Engineer: A tryptophan on one of the target's helices marks this site, next to a long strand that a binder can pair with. The target is a FAS1-like dehydratase domain-containing protein from a Gammaproteobacteria bacterium, and the design is a 64-residue minibinder.

Target sequence: MAESWVTEDMQDIVGAVMRESISHPVSVSDIRKWAIAVYYPETPPRNFWDEAFAARTKYRGIVAPEEFNPFAWSTQQPSLTDPKVSQTAFSERELGVRPPDFKAILLTEIRERYGPTRIRPGDVIRSTVRISEYFEREGRMGHMLYTTLANEWHNQAGEWVRTTESVFVRY

Starting design: HEKTYRPSLLLRMNGDGDFEAESFELLSVAGESDDSPEARRRHKVIVLYMNQSMFPSVDFSQFF

Predicted complex (target, then binder):
Amino acid sequence: MAESWVTEDMQDIVGAVMRESISHPVSVSDIRKWAIAVYYPETPPRNFWDEAFAARTKYRGIVAPEEFNPFAWSTQQPSLTDPKVSQTAFSERELGVRPPDFKAILLTEIRERYGPTRIRPGDVIRSTVRISEYFEREGRMGHMLYTTLANEWHNQAGEWVRTTESVFVRY
Amino acid sequence: HEKTYRPSLLLRMNGDGDFEAESFELLSVAGESDDSPEARRRHKVIVLYMNQSMFPSVDFSQFF
Repeated sequence: MAESWVTEDMQDIVGAVMRESISHPVSVSDIRKWAIAVYYPETPPRNFWDEAFAARTKYRGIVAPEEFNPFAWSTQQPSLTDPKVSQTAFSERELGVRPPDFKAILLTEIRERYGPTRIRPGDVIRSTVRISEYFEREGRMGHMLYTTLANEWHNQAGEWVRTTESVFVRY
Repeated sequence: HEKTYRPSLLLRMNGDGDFEAESFELLSVAGESDDSPEARRRHKVIVLYMNQSMFPSVDFSQFF
């Protein structure tokens, strides 16, 4: 008898916000350091670090690269109550729902959509995470549960900056 | 506009109940060299995102 891993409780939380995070205010130094790290050994485009140059662009000031992550180098620590377990792998627990039992998790896809609003020095980014989809199938590894996490970013003015969808397979 | 990345990051539970990174690969964009500056930047961006936004307790150092 085939048994679904997706319970009624799991379906009920699809679309509900299960995690929120607030970034530290983004600094010019954060943007500069990120750009240096990612572009090394090339010099990053000047509009990411040269204030006078950036002021003369269409952005009229420094903007972060589109791929910039204000949560990179997060000071958050793993949970002291569950330090051995990834919160991403057991996301249902954020809303009090029991996740399925599994032994492996595979990240297979990341889709990013960028809004017209760029991240600038002084911005504070709010992240909201939700499960957007479950999909099950049988495969070589046995029963496989696909889960899409949707992460939306808005700035302090409520403007949409980015949506990132990540597809995980648990088995 | 949008971008799609196709990582292959496998985490497996060990005997202590912890997840360990077993393998990681980022599939190439069609027509792009794996050694290009663009490919290296894409790899760094994704590794940083996974480490700090998804799996902060997992050690990714073996993939740098």

Analyst: That tryptophan is the target's W34, and the binder's helix lies against it. The binder's first strand pairs with the target's strand from K103 to Y114. Every structure and binding verdict here comes from computation, not experiment.

Engineer: How does R12→L, on the binder's first strand, affect the favourability of binding?

Analyst: It is predicted to be unaffected. R12 only grazes the target's K103, A104 and Y171, while leucine rests against A104. Elsewhere, the binder's M54 gains a backbone hydrogen bond to the target's A89, and its F19 loses touch with the target's F102. The starting design remains the running best.

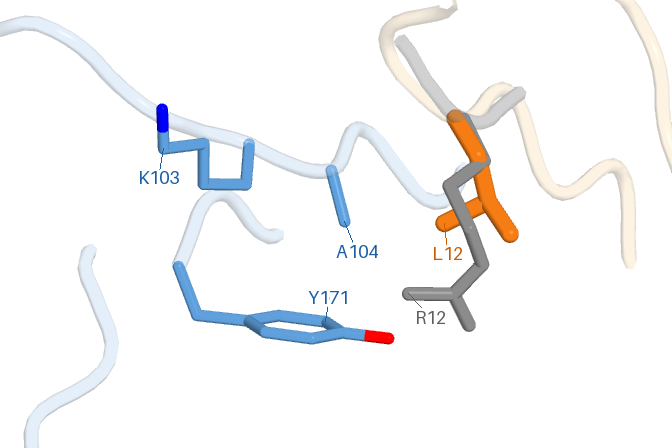
R12→L near the target's K103, A104 and Y171, with the old side chain gray, the new one orange and target residues blue. Here and below, any dashes link polar atoms that lie close in one sampled model; the text counts only contacts that most of the models share.

Engineer: Does L11→E, on the same strand, weaken or strengthen binding?

Analyst: It weakens predicted binding severely. L11 lies against the target's I105 and shares a backbone hydrogen bond with it. The glutamate mutant has no reliable pose, so I can only infer that an acid is unwelcome here.

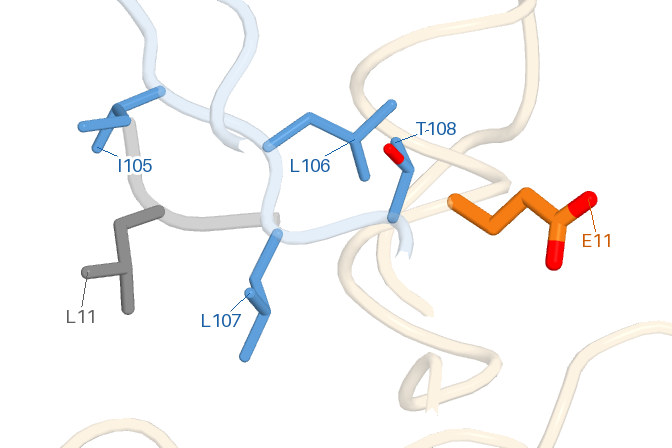
L11→E, overlaid on the earlier pose, beside the target's I105, L106, L107 and T108.

Engineer: In which direction does F19→K, on the binder's second strand, push binding?

Analyst: Steeply downward, in the prediction. The F19 ring nestles among the target's F90, F102, K103, A104 and I105. Lysine puts a flexible, charged chain into that largely nonpolar patch, which may be why the mutant finds no convincing placement.

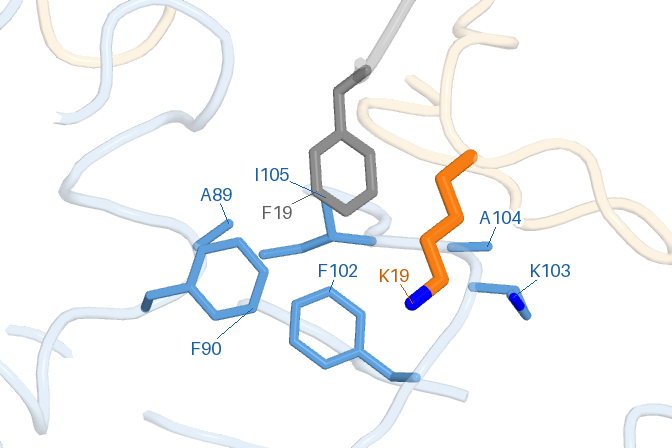
F19→K, overlaid on the earlier pose, among the target's F90, F102, K103, A104 and I105.

Engineer: Does L9→N, in the first strand, weaken the interaction?

Analyst: Yes, the modelled interaction is far weaker, and the pose becomes uncertain. L9 meets the target's L107 through both a backbone hydrogen bond and its side chain. Asparagine is polar and a poor strand former, so it could undermine both.

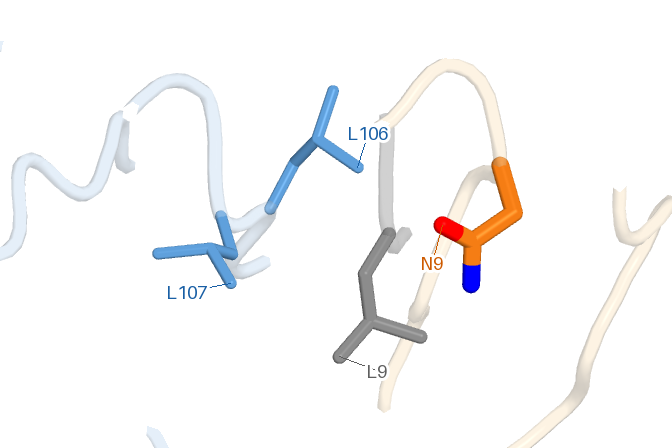
L9→N beside the target's L106 and L107.

Engineer: Can Y49→F, in the binder's helix, be regarded as beneficial?

Analyst: No, it is expected to be inconsequential. Y49 hydrogen-bonds to the target's N151 and leans on T164. Phenylalanine gives up that bond, keeps T164 and reaches I110. The hydroxyl seems dispensable in this pose, and the running best keeps tyrosine.

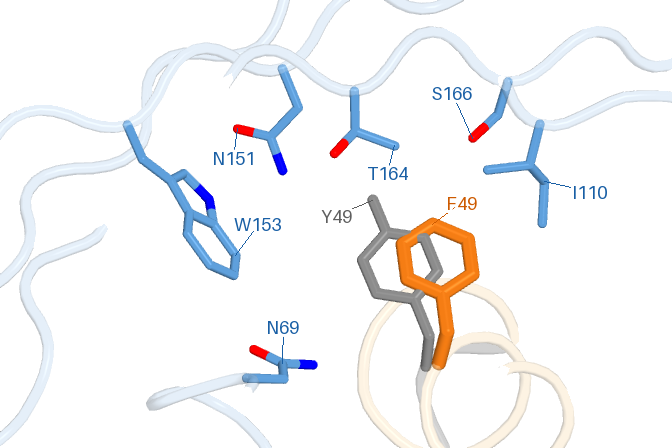
Y49→F near the target's I110, N151 and T164.

Engineer: How would R6→A, in the first strand, change the interaction?

Analyst: It is predicted to weaken it. R6 forms a salt bridge with the target's E109, whereas alanine is uncharged and only brushes T108. Losing the long, positive side chain is the likely cost.

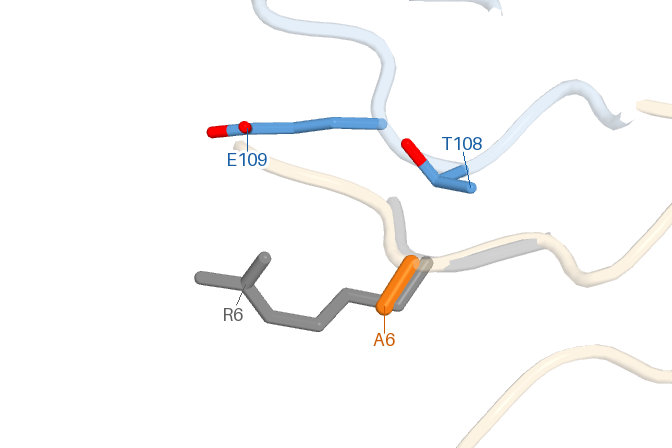
R6→A beside the target's T108 and E109.

Engineer: What does R6→K do to the favourability of binding?

Analyst: The prediction hardly moves. Lysine preserves the salt bridge to the target's E109 and lies against that side chain. Together with the alanine mutant, this suggests either long basic residue will serve. R6 stays.

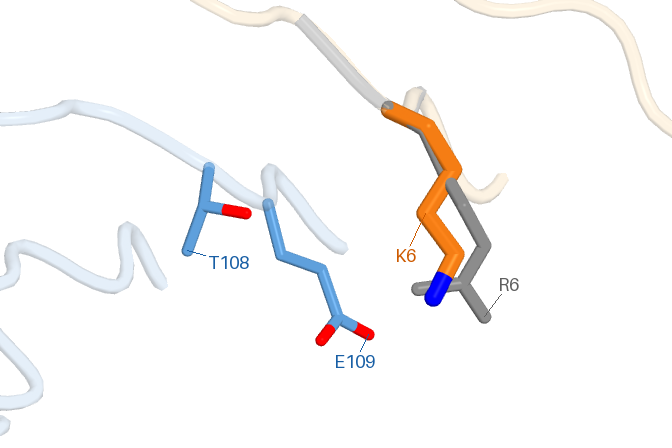
R6→K beside the target's T108 and E109.

Engineer: Does R12→Q, on that strand, weaken or strengthen binding?

Analyst: Neither, as computed binding is steady. Glutamine skims the target's K103 and A104, much as arginine does. Elsewhere, the binder's F19 and F55 pick up contacts with the target's Q87 and A89, respectively. Position 12 looks peripheral, and the running best is unchanged.

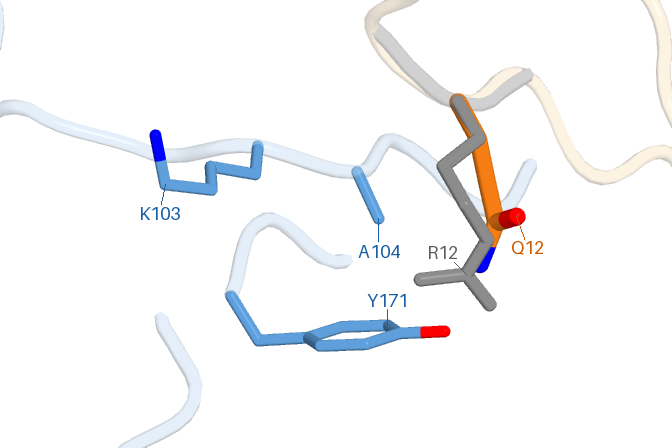
R12→Q near the target's K103, A104 and Y171.

Engineer: Which way does P7→V, midway along the first strand, push binding?

Analyst: Upward, by prediction, and this mutant becomes the running best. P7 rests on the target from L107 to I110, but proline has no backbone NH to donate. Valine keeps L107 and T108 and adds a backbone hydrogen bond with T108, plausibly filling a gap in the strand pairing. The binder's F55 also gains the target's A89 and I105, while its M54 leaves L107.

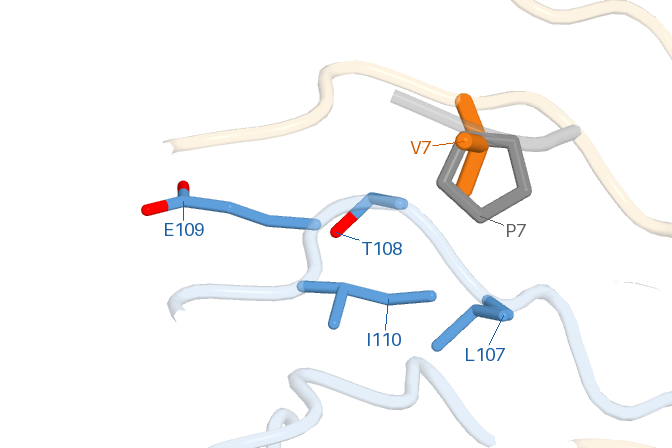
P7→V along the target's L107, T108, E109 and I110.

Engineer: With V7 in place, does F19→Y, on the second strand, weaken the interaction?

Analyst: No, the modelled interaction is essentially unaffected. Like phenylalanine, tyrosine sits on the target's A104 and I105. It trades contacts with Q87 and K103 for one with T88, and hydrogen-bonds to the F102 backbone instead of packing against that residue. Set beside the lysine mutant, this suggests the aromatic ring is what matters. F19 stays.

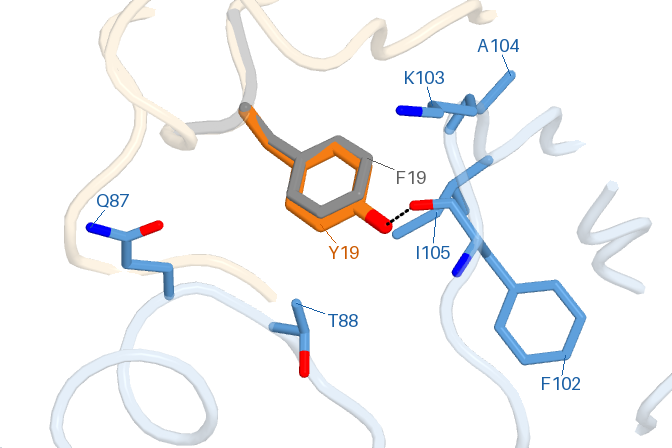
F19→Y among the target's Q87, T88, F102, K103, A104 and I105.

Engineer: Can L11→K, in the first strand, be regarded as beneficial?

Analyst: Yes, it is predicted to help, and it joins V7 in the running best. Leucine by now makes only its backbone hydrogen bond with the target's I105. Lysine keeps that and lays its side chain on I105. The binder's helix also shifts: its R41 leaves the target's V38 and Y39, its R42 takes up V38, and its E38 meets the target's E42.

Engineer: Why would lysine and glutamate differ so much there?

Analyst: The sign of the charge may matter, but no salt bridge appears to explain it, and the glutamate mutant still has P7. The position evidently need not be hydrophobic.

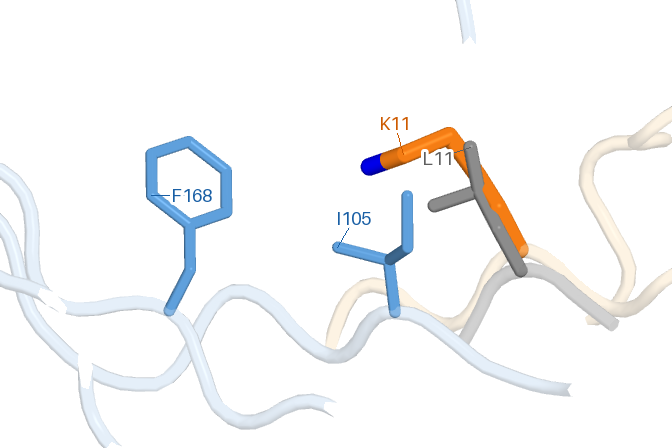
L11→K near the target's I105 and F168.

Engineer: How would N51→L, in the binder's helix, change the interaction?

Analyst: It is expected to strengthen it, and the running best now carries L51 too. Direct contacts don't explain this, since asparagine only grazes the target's L107 and F168, and leucine only L107. Nearby, the binder's Y49 gains the target's A72 and loses a hydrogen bond to N69, while the binder's M54 replaces its V47 against the target's I110. Leucine favours helices, so it may help this segment settle.

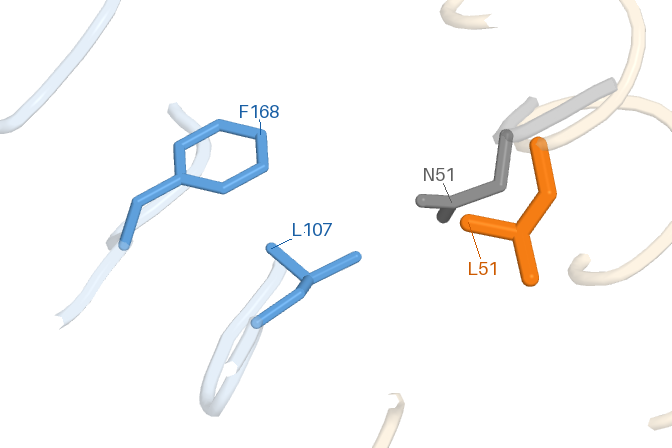
N51→L near the target's L107 and F168.

Engineer: How is the favourability of binding affected by T4→V, early in the first strand?

Analyst: It stays level in the prediction. Threonine and valine have similar branched shapes, and both lie against the target's E109 and R111. A new salt bridge from the binder's E2 to R111 brings no clear gain, so T4 is kept.

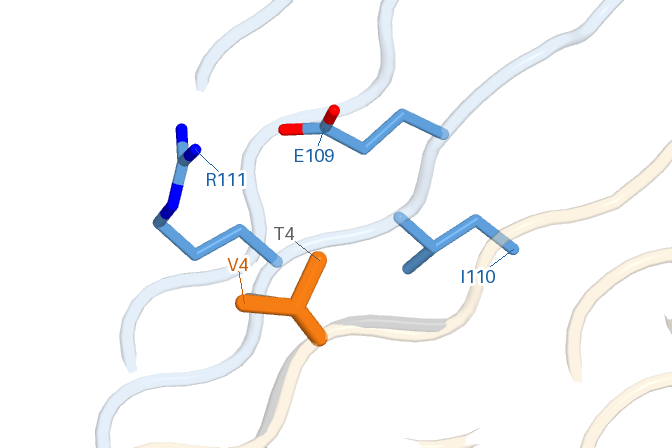
T4→V beside the target's E109, I110 and R111.

Engineer: On this running best, does R6→K weaken or strengthen binding?

Analyst: Neither, according to the model. Lysine again takes over arginine's salt bridge to the target's E109 and rests against it, so the two still look interchangeable. R6 remains.

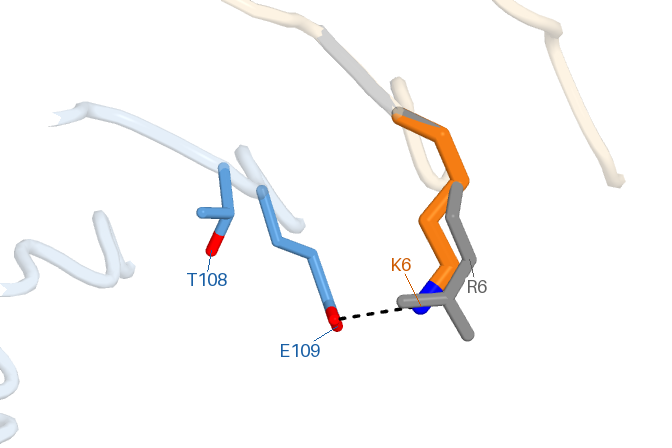
R6→K next to the target's T108 and E109.

Engineer: In which direction does E38→D, in the binder's helix, push binding?

Analyst: Nowhere, as predicted binding stays put. Both acids touch the target's E42, and aspartate brings its negative charge close to it. The binder's R6 also loses its bridge to the target's E109 at no evident cost, so that bridge may not be the whole story behind R6→A. The mutation is not kept.

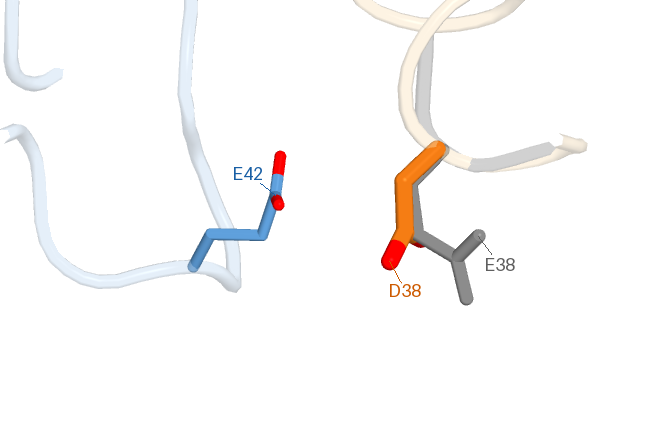
E38→D beside the target's E42.

Engineer: Does K3→D, near the start of the first strand, weaken the interaction?

Analyst: Yes, it weakens the computed interaction. K3 forms a salt bridge with the target's E67, lies on Y114 and pairs its backbone with E112. Aspartate keeps the pairing and hydrogen-bonds to Y114, but puts a negative charge near E67. Swapping attraction for repulsion probably outweighs that bond and a new one from the binder's R41 to the target's Y40 backbone. K3 stays.

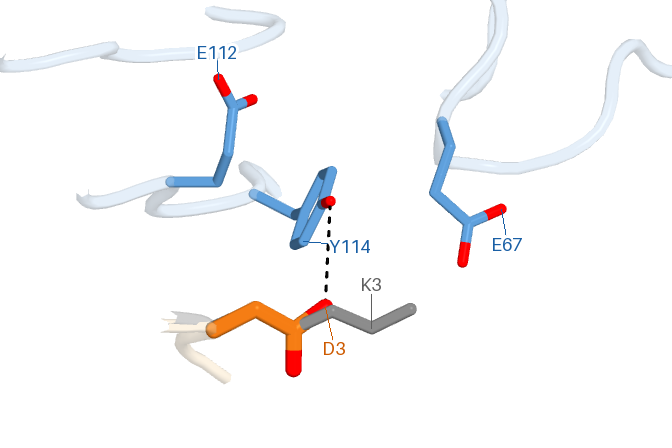
K3→D among the target's E67, E112 and Y114.

Engineer: Can E38→K, in the helix, be regarded as beneficial?

Analyst: No, it is predicted to make little difference. Lysine keeps glutamate's contact with the target's E42 and adds a salt bridge to it. Either charge fares alike here, perhaps because water screens the pair. E38 is retained.

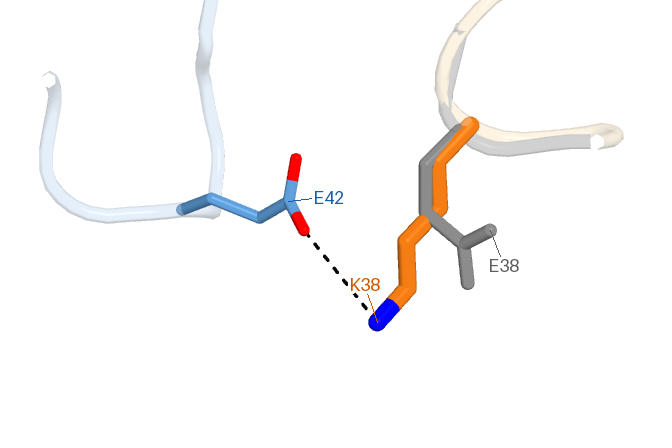
E38→K beside the target's E42.

Engineer: Which design comes out best overall?

Analyst: The one carrying P7→V + L11→K + N51→L. Its modelled interface is confident, and its predicted binding is far better than the starting design's.

Final design: HEKTYRVSLLKRMNGDGDFEAESFELLSVAGESDDSPEARRRHKVIVLYMLQSMFPSVDFSQFF

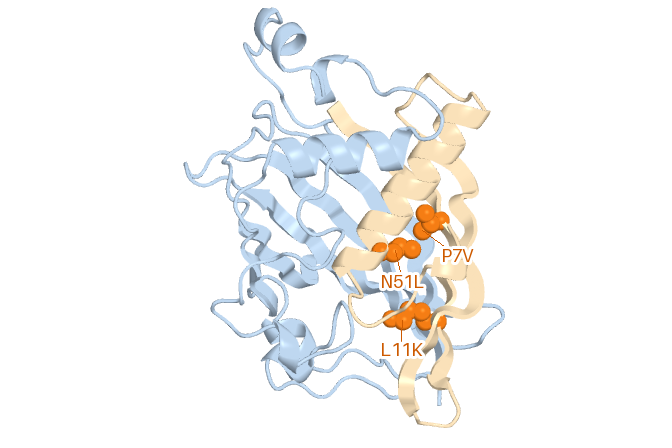
The final complex, with the target pale blue, the binder pale orange and side chains that differ from the start as orange spheres.

Engineer: So what does this target want from a binder?

Analyst: The predictions favour continuous backbone pairing along the target's strand from K103 to Y114. On the binder, that means valine rather than proline at 7, leucine rather than asparagine at 9, and lysine at 11, where glutamate is best avoided. They favour lysine over an acid at 3, facing the target's E67, and a long basic residue over alanine at 6, facing E109. Position 19 wants an aromatic ring, not lysine, against the target's F102 to I105.

In the helix, the predictions prefer leucine to asparagine at 51. The binder's I46 and Y49 end up covering the target's W34 and V38, though no mutant tests them in that arrangement. Binder positions 4, 12 and 38 tolerate the substitutions tried, and appear to offer little to gain.